# Fitting an antibody to a bacterial SPOR domain-containing protein

A surface that mixes hydrophobic side chains, charges and exposed backbone poses a chemical problem: a binder must cover the greasy parts while offering partners to any polar groups it buries. This site on a bacterial SPOR domain-containing protein spread such a mixture across strands, loops and helix.

Target sequence: MPDTSKIINGKKFMWDFVIYESKKEAQDLMQKFKDDGFEVELIEEENKYLLYTRRVVTEIVVEGEAPV

Starting antibody Fv: VH: EVKLVESGEGLVKPGGSLKLSCAASGFTFSSFFMSWVRQTPEKRLDWVAYISGGSILRYYADTVKGRFTISRDNARNTLYLQMSSLKSEDTAMYYCTRHGIRDDNEFMDVWGTGTTVTVSS VL: DIVMTQSQKFMSTSVGDRVSVTCKASQNVFYYLAWYQQKSGQSPKVVIYSGRIRYSGVPDRFTGSGSGTDFTLTISNVQSEDLAEYFCHQDDDALTTFGGGTKLEIK

Here is the predicted structure of the unmutated complex.
Amino acid sequence: MPDTSKIINGKKFMWDFVIYESKKEAQDLMQKFKDDGFEVELIEEENKYLLYTRRVVTEIVVEGEAPV
Amino acid sequence: EVKLVESGEGLVKPGGSLKLSCAASGFTFSSFFMSWVRQTPEKRLDWVAYISGGSILRYYADTVKGRFTISRDNARNTLYLQMSSLKSEDTAMYYCTRHGIRDDNEFMDVWGTGTTVTVSS
Amino acid sequence: DIVMTQSQKFMSTSVGDRVSVTCKASQNVFYYLAWYQQKSGQSPKVVIYSGRIRYSGVPDRFTGSGSGTDFTLTISNVQSEDLAEYFCHQDDDALTTFGGGTKLEIK
């Protein structure tokens, strides 16, 4: 079973819980992940393709009042 | 005012289906990742499902995987939970939650008021 | 799944006292831990995130400490409005989990 997380270039990435059968299929989804605000890395393990994702924070958005 | 309001409460028999909605207002809905969290009659909090802003990434608790589907309509500022094959252990108050983020740490910074799902024979 | 254990289900204290609520993770969750407060009849509200950072507007009598597997929420100078149930929550794993909760009673 794939690791649920990995450290890649010093950052924690989470597996999307999908095992891709083709490299092309995985590569096609990488741009969609990027458009949805993720960094994404493709890992090949034992003829399988895995996507590990990390949410990109371009701006710190911690807004809201403390619960009353 | 940031606000989340759930709806779709119901009493269903085991094996039944129900769809919950959550209306969001006061913030840019598409920019925030969302979850459903439920609270059992014993007051335990169980995270149910998670969805990214553009819906490319969805996670489910093992207890609901294959039975529940999280989705969102960003044009309508609405989060959904489609529930099927309902079991008595799905009985709970269901909360819509918004994920705030700081320094790569997500946390549920806004919670709705909750909607009740009861599954009984 | 990462199991979050709050070993004390109930705790009693008095106004002005200091109380500590503990939470233990079944594996290292680093600093990816939040504390939620739920008063009777209300939705949960975040009070601490990243193990130790107070959410905006939370009184400084609430402090979070610990990292890795052992975490503590400490409430000093307890006030009557602190009557609530407190839940820890890990967000290290994609399958995030809550502790079982600790109900704080004020005498």

All structures and outcomes here came from computation, and none was confirmed by experiment. H: and L: mark the antibody's heavy and light chains, each numbered sequentially, while unprefixed residues belong to the target. Each trial modified the template, the best design up to that point.

## Trial 1: H:I56->H

H:I56, in CDR-H2, lay against K32, F33, D36 and F38, and its backbone hydrogen-bonded to D36. The variant was predicted to bind far less tightly than the template. No reliable pose emerged, though a polar imidazole plausibly suited this aromatic patch less well than isoleucine.

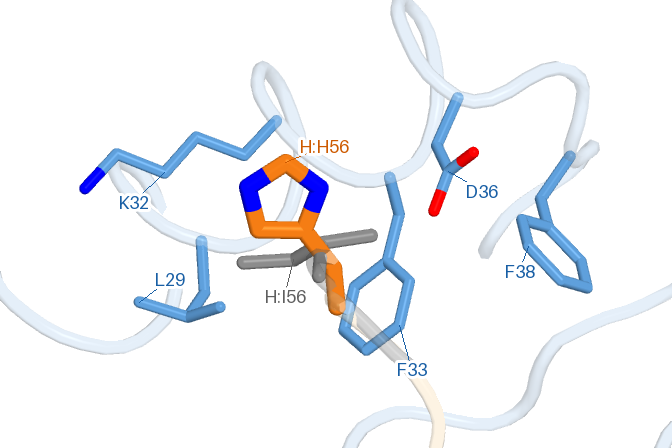
H:I56->H near K32, F33, D36 and F38, with the old side chain gray, the new one orange and target residues blue. In every panel, a dashed line is a polar contact in that particular model; the description keeps to bonds found in a majority of the models.

## Trial 2: H:Y59->R, H:R98->L and L:L95->Y

H:Y59, in CDR-H2, contacted D16 and F17 and hydrogen-bonded to the W15 backbone. L:L95 grazed F17, and H:R98 had no stable contact. Together, the substitutions probably impaired binding severely. The variant could not be placed with confidence, leaving the cause unresolved.

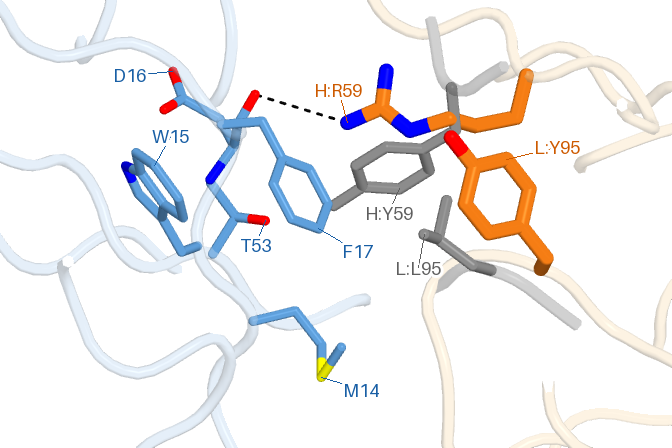
H:Y59->R and L:L95->Y near W15, D16 and F17.

## Trial 3: H:F32->M, H:I101->E and L:Y32->Q

H:I101, in CDR-H3, rested on R55 and V57. H:F32 brushed R55 and V61, and L:Y32 brushed K12. For this variant, we'd expect binding to be much weaker than the template's. Its pose was uncertain; whatever attraction glutamate offered R55 apparently could not rescue the combination.

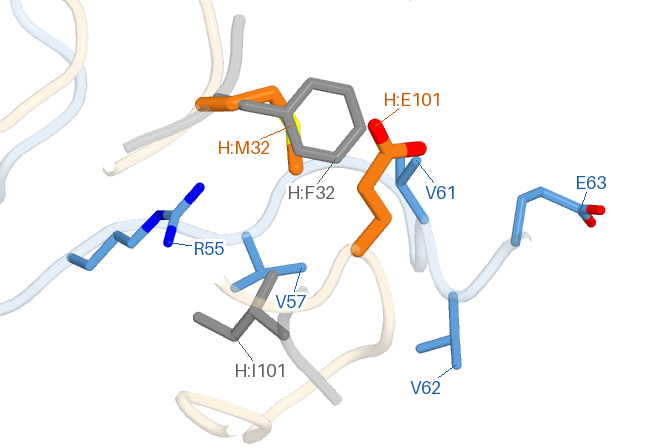
H:I101->E and H:F32->M, overlaid on the template's pose, near R55, V57 and V61.

## Trial 4: H:S31->Y, H:Y59->V and H:I101->K

H:S31 only skimmed R55, while H:Y59 met the W15 backbone and H:I101 leaned on R55 and V57. These substitutions likely made the antibody a looser binder. Without a trustworthy pose, lysine's repulsion of R55 and valine's inability to replace the tyrosine's hydrogen bond remained only possible explanations.

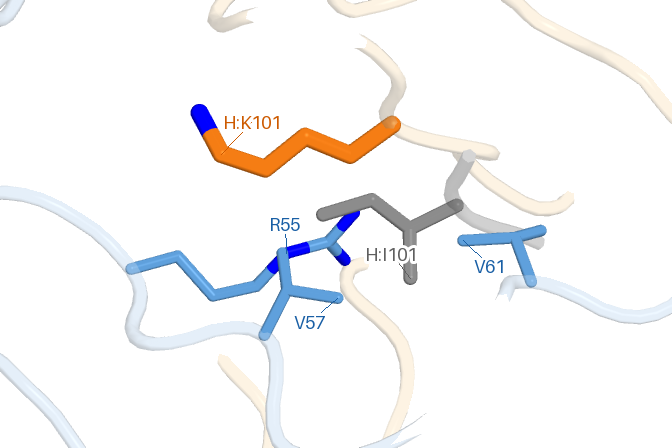
H:I101->K near R55, V57 and V61.

## Trial 5: L:D92->F

L:D92, in CDR-L3, formed a salt bridge and a backbone hydrogen bond with K12. Predicted target engagement improved, and the variant became the template.

The phenylalanine settled against S5, I7 and K12, its backbone bonding to S5. The pose shifted: CDR-H2 lost hydrogen bonds to D36, but H:Y59 reached M14 and H:D104 bonded to the K12 backbone. Covering I7 and lysine's hydrocarbon stem was probably worth more than the salt bridge, since charge pairs near water often yield little net energy.

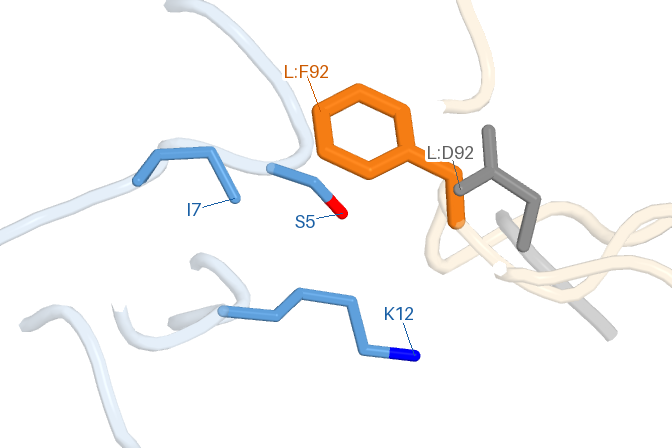
L:D92->F near S5, I7 and K12.

## Trial 6: H:G53->K, L:Y32->F and L:A94->P

H:G53 had no lasting contact, and L:Y32, in CDR-L1, now lay on K12. L:A94, in CDR-L3, touched M14 and bonded to S5 through its backbone. The new complex was predicted to be tighter, so all three substitutions were carried forward.

H:K53 met D36, L:F32 added I7, and L:P94 traded the hydrogen bond for contact with T4, M14 and F17. Broader nonpolar coverage may have helped, although no single substitution could be credited.

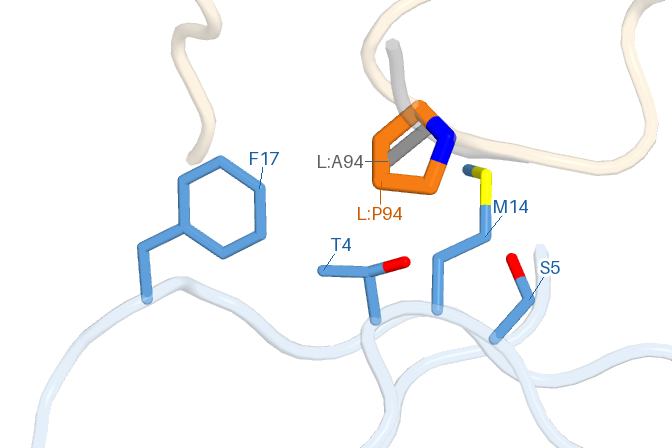
L:A94->P near T4, S5, M14 and F17.

## Trial 7: H:F33->D, H:S55->P and H:Y59->N

H:F33, in CDR-H1, sat against F38 and R55, and H:S55 grazed D36. H:Y59 covered M14, W15 and F17 and kept its hydrogen bond. This combination probably weakened binding.

H:D33 formed a salt bridge with R55, but H:E106 lost its own, and H:K53 came close to that like-charged arginine. H:N59 retained only F17, while H:P55 remained marginal. Aromatic contacts seemed to have been surrendered for no net gain in charge pairing.

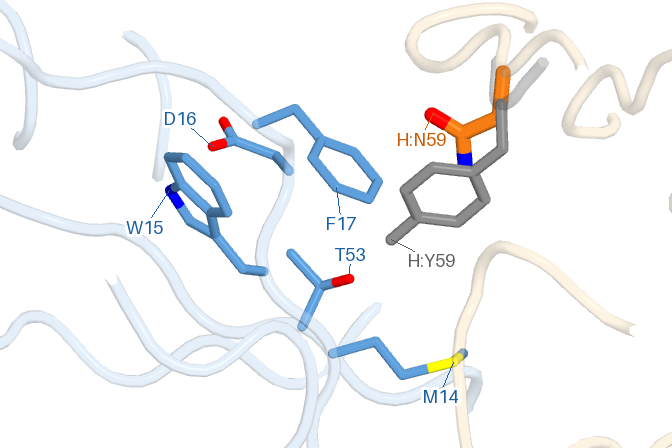
H:Y59->N near M14, W15 and F17.

## Trial 8: H:S31->K, L:Y55->S and L:P94->M

H:S31 skimmed R55, and L:P94 contacted T4, M14 and F17. L:Y55, in CDR-L2, lay along E63 and G64, bonding to the G64 backbone. We'd expect this variant to bind far more weakly than the template.

In a shifted pose, H:K31 reached T58 and E59, L:S55 bonded to E63, and L:M94 lost T4. Meanwhile H:I56 left F38 and H:Y59 lost its bond to W15. The new contacts apparently could not repay the disruption of CDR-H2.

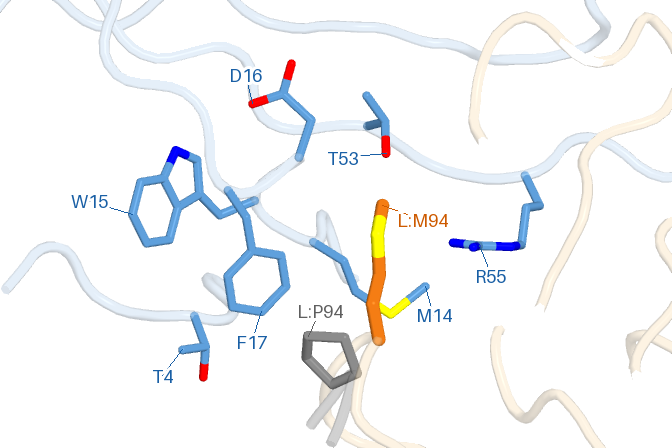
L:P94->M near T4, M14 and F17.

## Trial 9: H:L57->I, H:Y59->V and L:F32->L

H:L57, in CDR-H2, nestled against D16, F33 and F38. H:Y59 spanned M14, W15 and F17, and L:F32 covered I7 and K12. The changes likely produced a much looser binder, and no dependable pose was found. All the replacements were hydrophobic, suggesting that shape or hydrogen bonding also mattered.

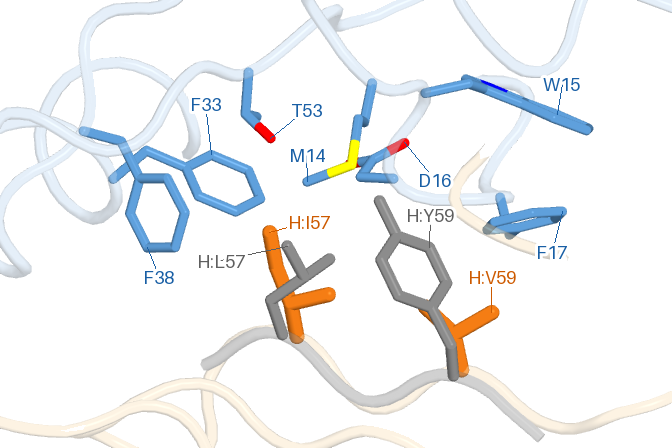
H:L57->I and H:Y59->V near W15, D16, F17, F33 and F38.

## Trial 10: H:G100->P, H:I101->L and L:F30->Y

In CDR-H3, H:G100 lightly touched R55 and V61, and H:I101 rested on R55 and V57. L:F30 contacted I7. Modelled engagement of the target rose, and this variant became the template.

The pose moved, and the H:P100 backbone bonded to R55 in place of H:H99's. H:L101 made only glancing contacts, and L:Y30 stayed on I7. The unchanged H:D103 gained a salt bridge with R54 and a hydrogen bond to the V57 backbone. Proline restricts backbone motion and may have organized the loop, but its effect was not isolated.

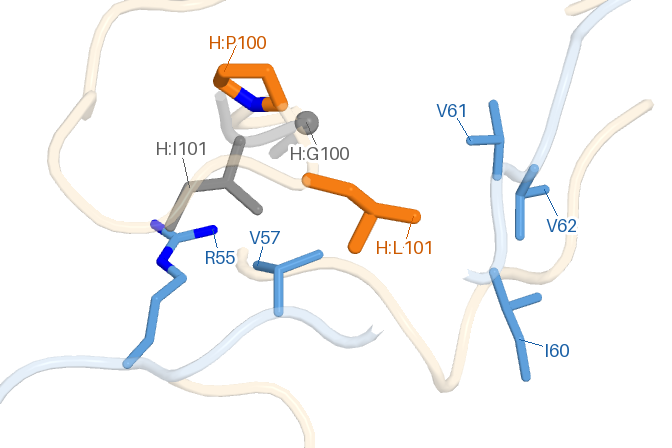
H:I101->L and H:G100->P near R55, V57 and V61.

## Trial 11: H:D103->G

H:D103 lay against R54, paired with its charge and bonded to the V57 backbone. The glycine variant was predicted to bind less tightly than the template. Glycine merely brushed R54, R55 and V57, and extra contact from H:D104 did not compensate. The aspartate's polar interactions therefore seemed valuable, though added loop flexibility could also have contributed.

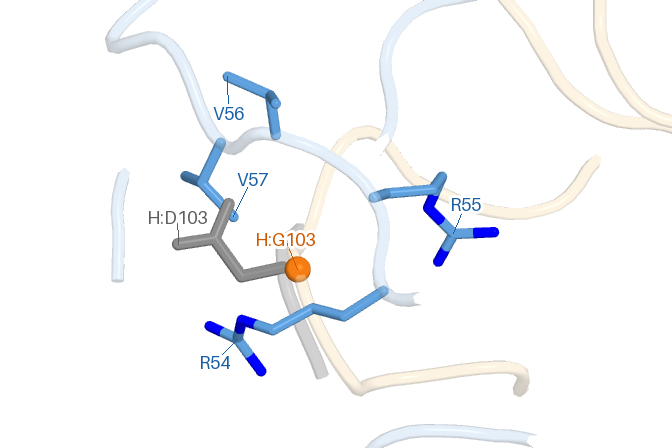
H:D103->G near R54, R55 and V57.

## Trial 12: L:D93->T

L:D93, in CDR-L3, hydrogen-bonded to T4. The substitution probably made little difference to binding, and the template was retained. Threonine only grazed T4, S5 and M14, and H:D104 lost its bond to the K12 backbone. Neither missing hydrogen bond appeared essential, perhaps because water could substitute.

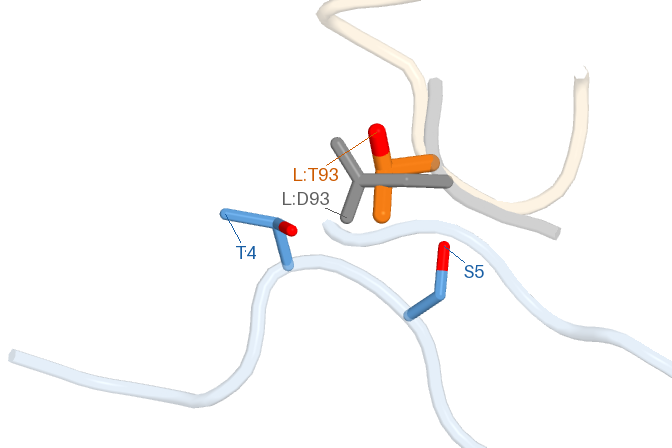
L:D93->T near T4 and S5.

## Trial 13: H:L57->W, L:Y30->M and L:F92->Y

H:L57 contacted D16, F33 and F38, and L:Y30 touched I7. L:F92 covered S5, I7 and K12, with backbone bonds to S5 and K12. For this variant, we'd expect far weaker binding.

H:W57 additionally reached W15 and F17, and CDR-H2 regained hydrogen bonds to D36, but H:Y59 lost its bond to W15. L:M30 kept I7, whereas L:Y92 lost it. The bulky indole may have crowded the tyrosine's site, although the light-chain changes could share the blame.

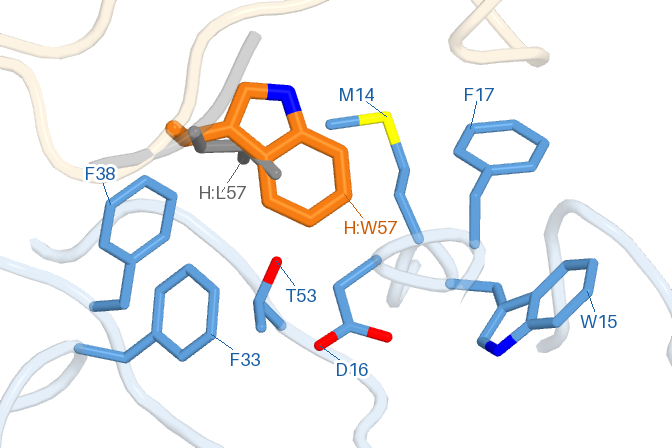
H:L57->W near W15, D16, F17, F33 and F38.

## Trial 14: H:D104->R

H:D104, in CDR-H3, formed a salt bridge with R54 and hydrogen-bonded with K12. The charge reversal likely loosened binding. The arginine scarcely reached R54, the pose shifted, and H:D103 lost its bond to V57, although CDR-H2 gained contacts with D36. A positive side chain was presumably unwelcome between K12 and R54.

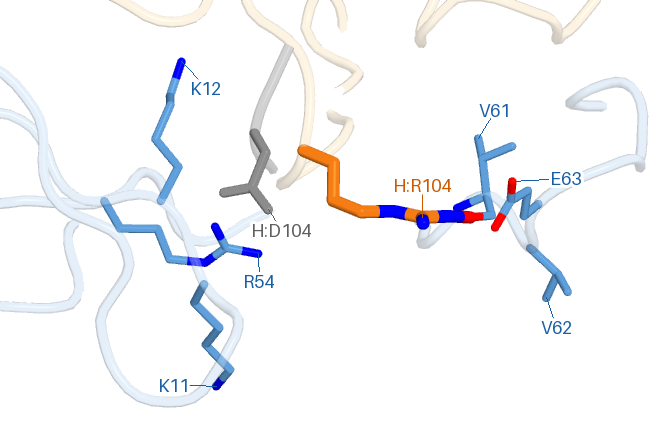
H:D104->R near K11, K12 and R54.

## Trial 15: H:Y59->F

H:Y59 lay over M14, W15 and F17 and bonded to the W15 backbone. Removing its hydroxyl reduced predicted target engagement. Phenylalanine kept M14 and F17 but lost W15. This pointed to the hydroxyl as a useful anchor, consistent with the poorer predictions for combinations carrying arginine, valine or asparagine here.

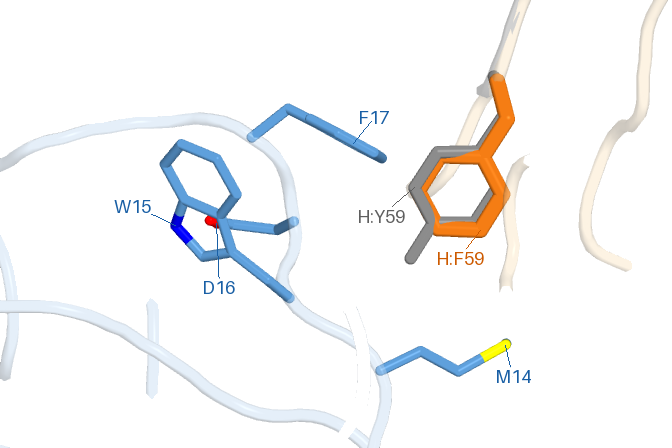
H:Y59->F near M14, W15 and F17.

## Trial 16: H:S52->E, H:I56->L and L:F92->G

H:S52, in CDR-H2, touched F38, and H:I56 lay against K32, F33, D36 and F38. L:F92 covered S5, I7 and K12. The resulting complex was predicted to be far looser than the template's.

H:E52 put negative charge beside D36, H:L56 kept only K32 and F33, and L:G92 abandoned most of the ring's contacts. H:E106 also lost its salt bridge with R55. Repulsion and lost packing plausibly combined.

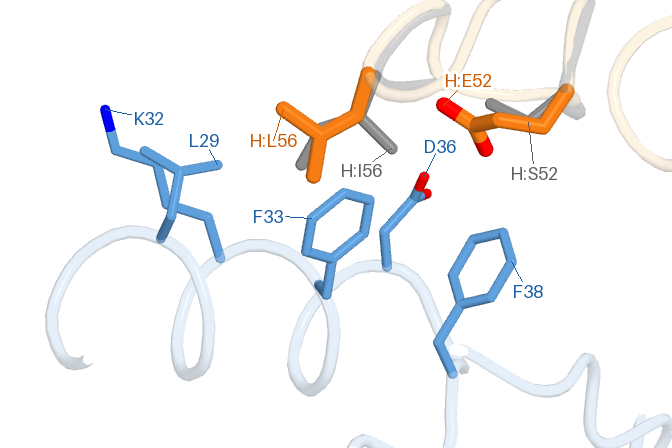
H:I56->L and H:S52->E near K32, F33, D36 and F38.

## The final design and what the target wants

The best design came from trial 10 and carried H:G53->K, H:G100->P, H:I101->L, L:F30->Y, L:Y32->F, L:D92->F and L:A94->P. Its interface was modelled with confidence, and it was predicted to bind far better than the starting antibody.

Final design: VH: EVKLVESGEGLVKPGGSLKLSCAASGFTFSSFFMSWVRQTPEKRLDWVAYISKGSILRYYADTVKGRFTISRDNARNTLYLQMSSLKSEDTAMYYCTRHPLRDDNEFMDVWGTGTTVTVSS VL: DIVMTQSQKFMSTSVGDRVSVTCKASQNVYYFLAWYQQKSGQSPKVVIYSGRIRYSGVPDRFTGSGSGTDFTLTISNVQSEDLAEYFCHQDFDPLTTFGGGTKLEIK

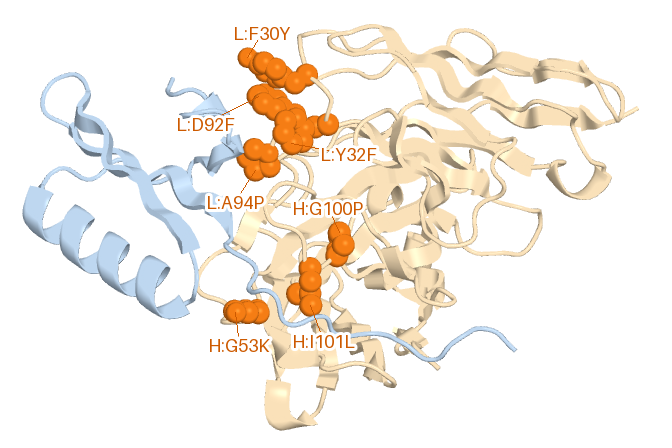
The whole final complex, with the target pale blue, the binder pale orange and side chains that differ from the start as orange spheres.

The predictions favored nonpolar cover around I7 and K12, most clearly phenylalanine at L:92, accompanied by rings at L:30 and L:32. At H:59 they favored tyrosine, with a ring for M14 and F17 and a hydroxyl for the W15 backbone. Near R54 they favored aspartates at H:103 and H:104, while H:E106 and the H:P100 backbone engaged R55.

The patch around F33 and F38 preferred isoleucine to histidine at H:56. H:F33 and H:L57 covered that patch too, and L:P94 met M14 and F17, but these positions were changed only in combinations. L:93 tolerated threonine.

The predictions argued against positive charge at H:104, glycine at H:103 and loss of the H:Y59 hydroxyl. More tentatively, they disfavored an acid at H:52, extra bulk at H:57 and exchanging the ring at H:33 for a salt bridge.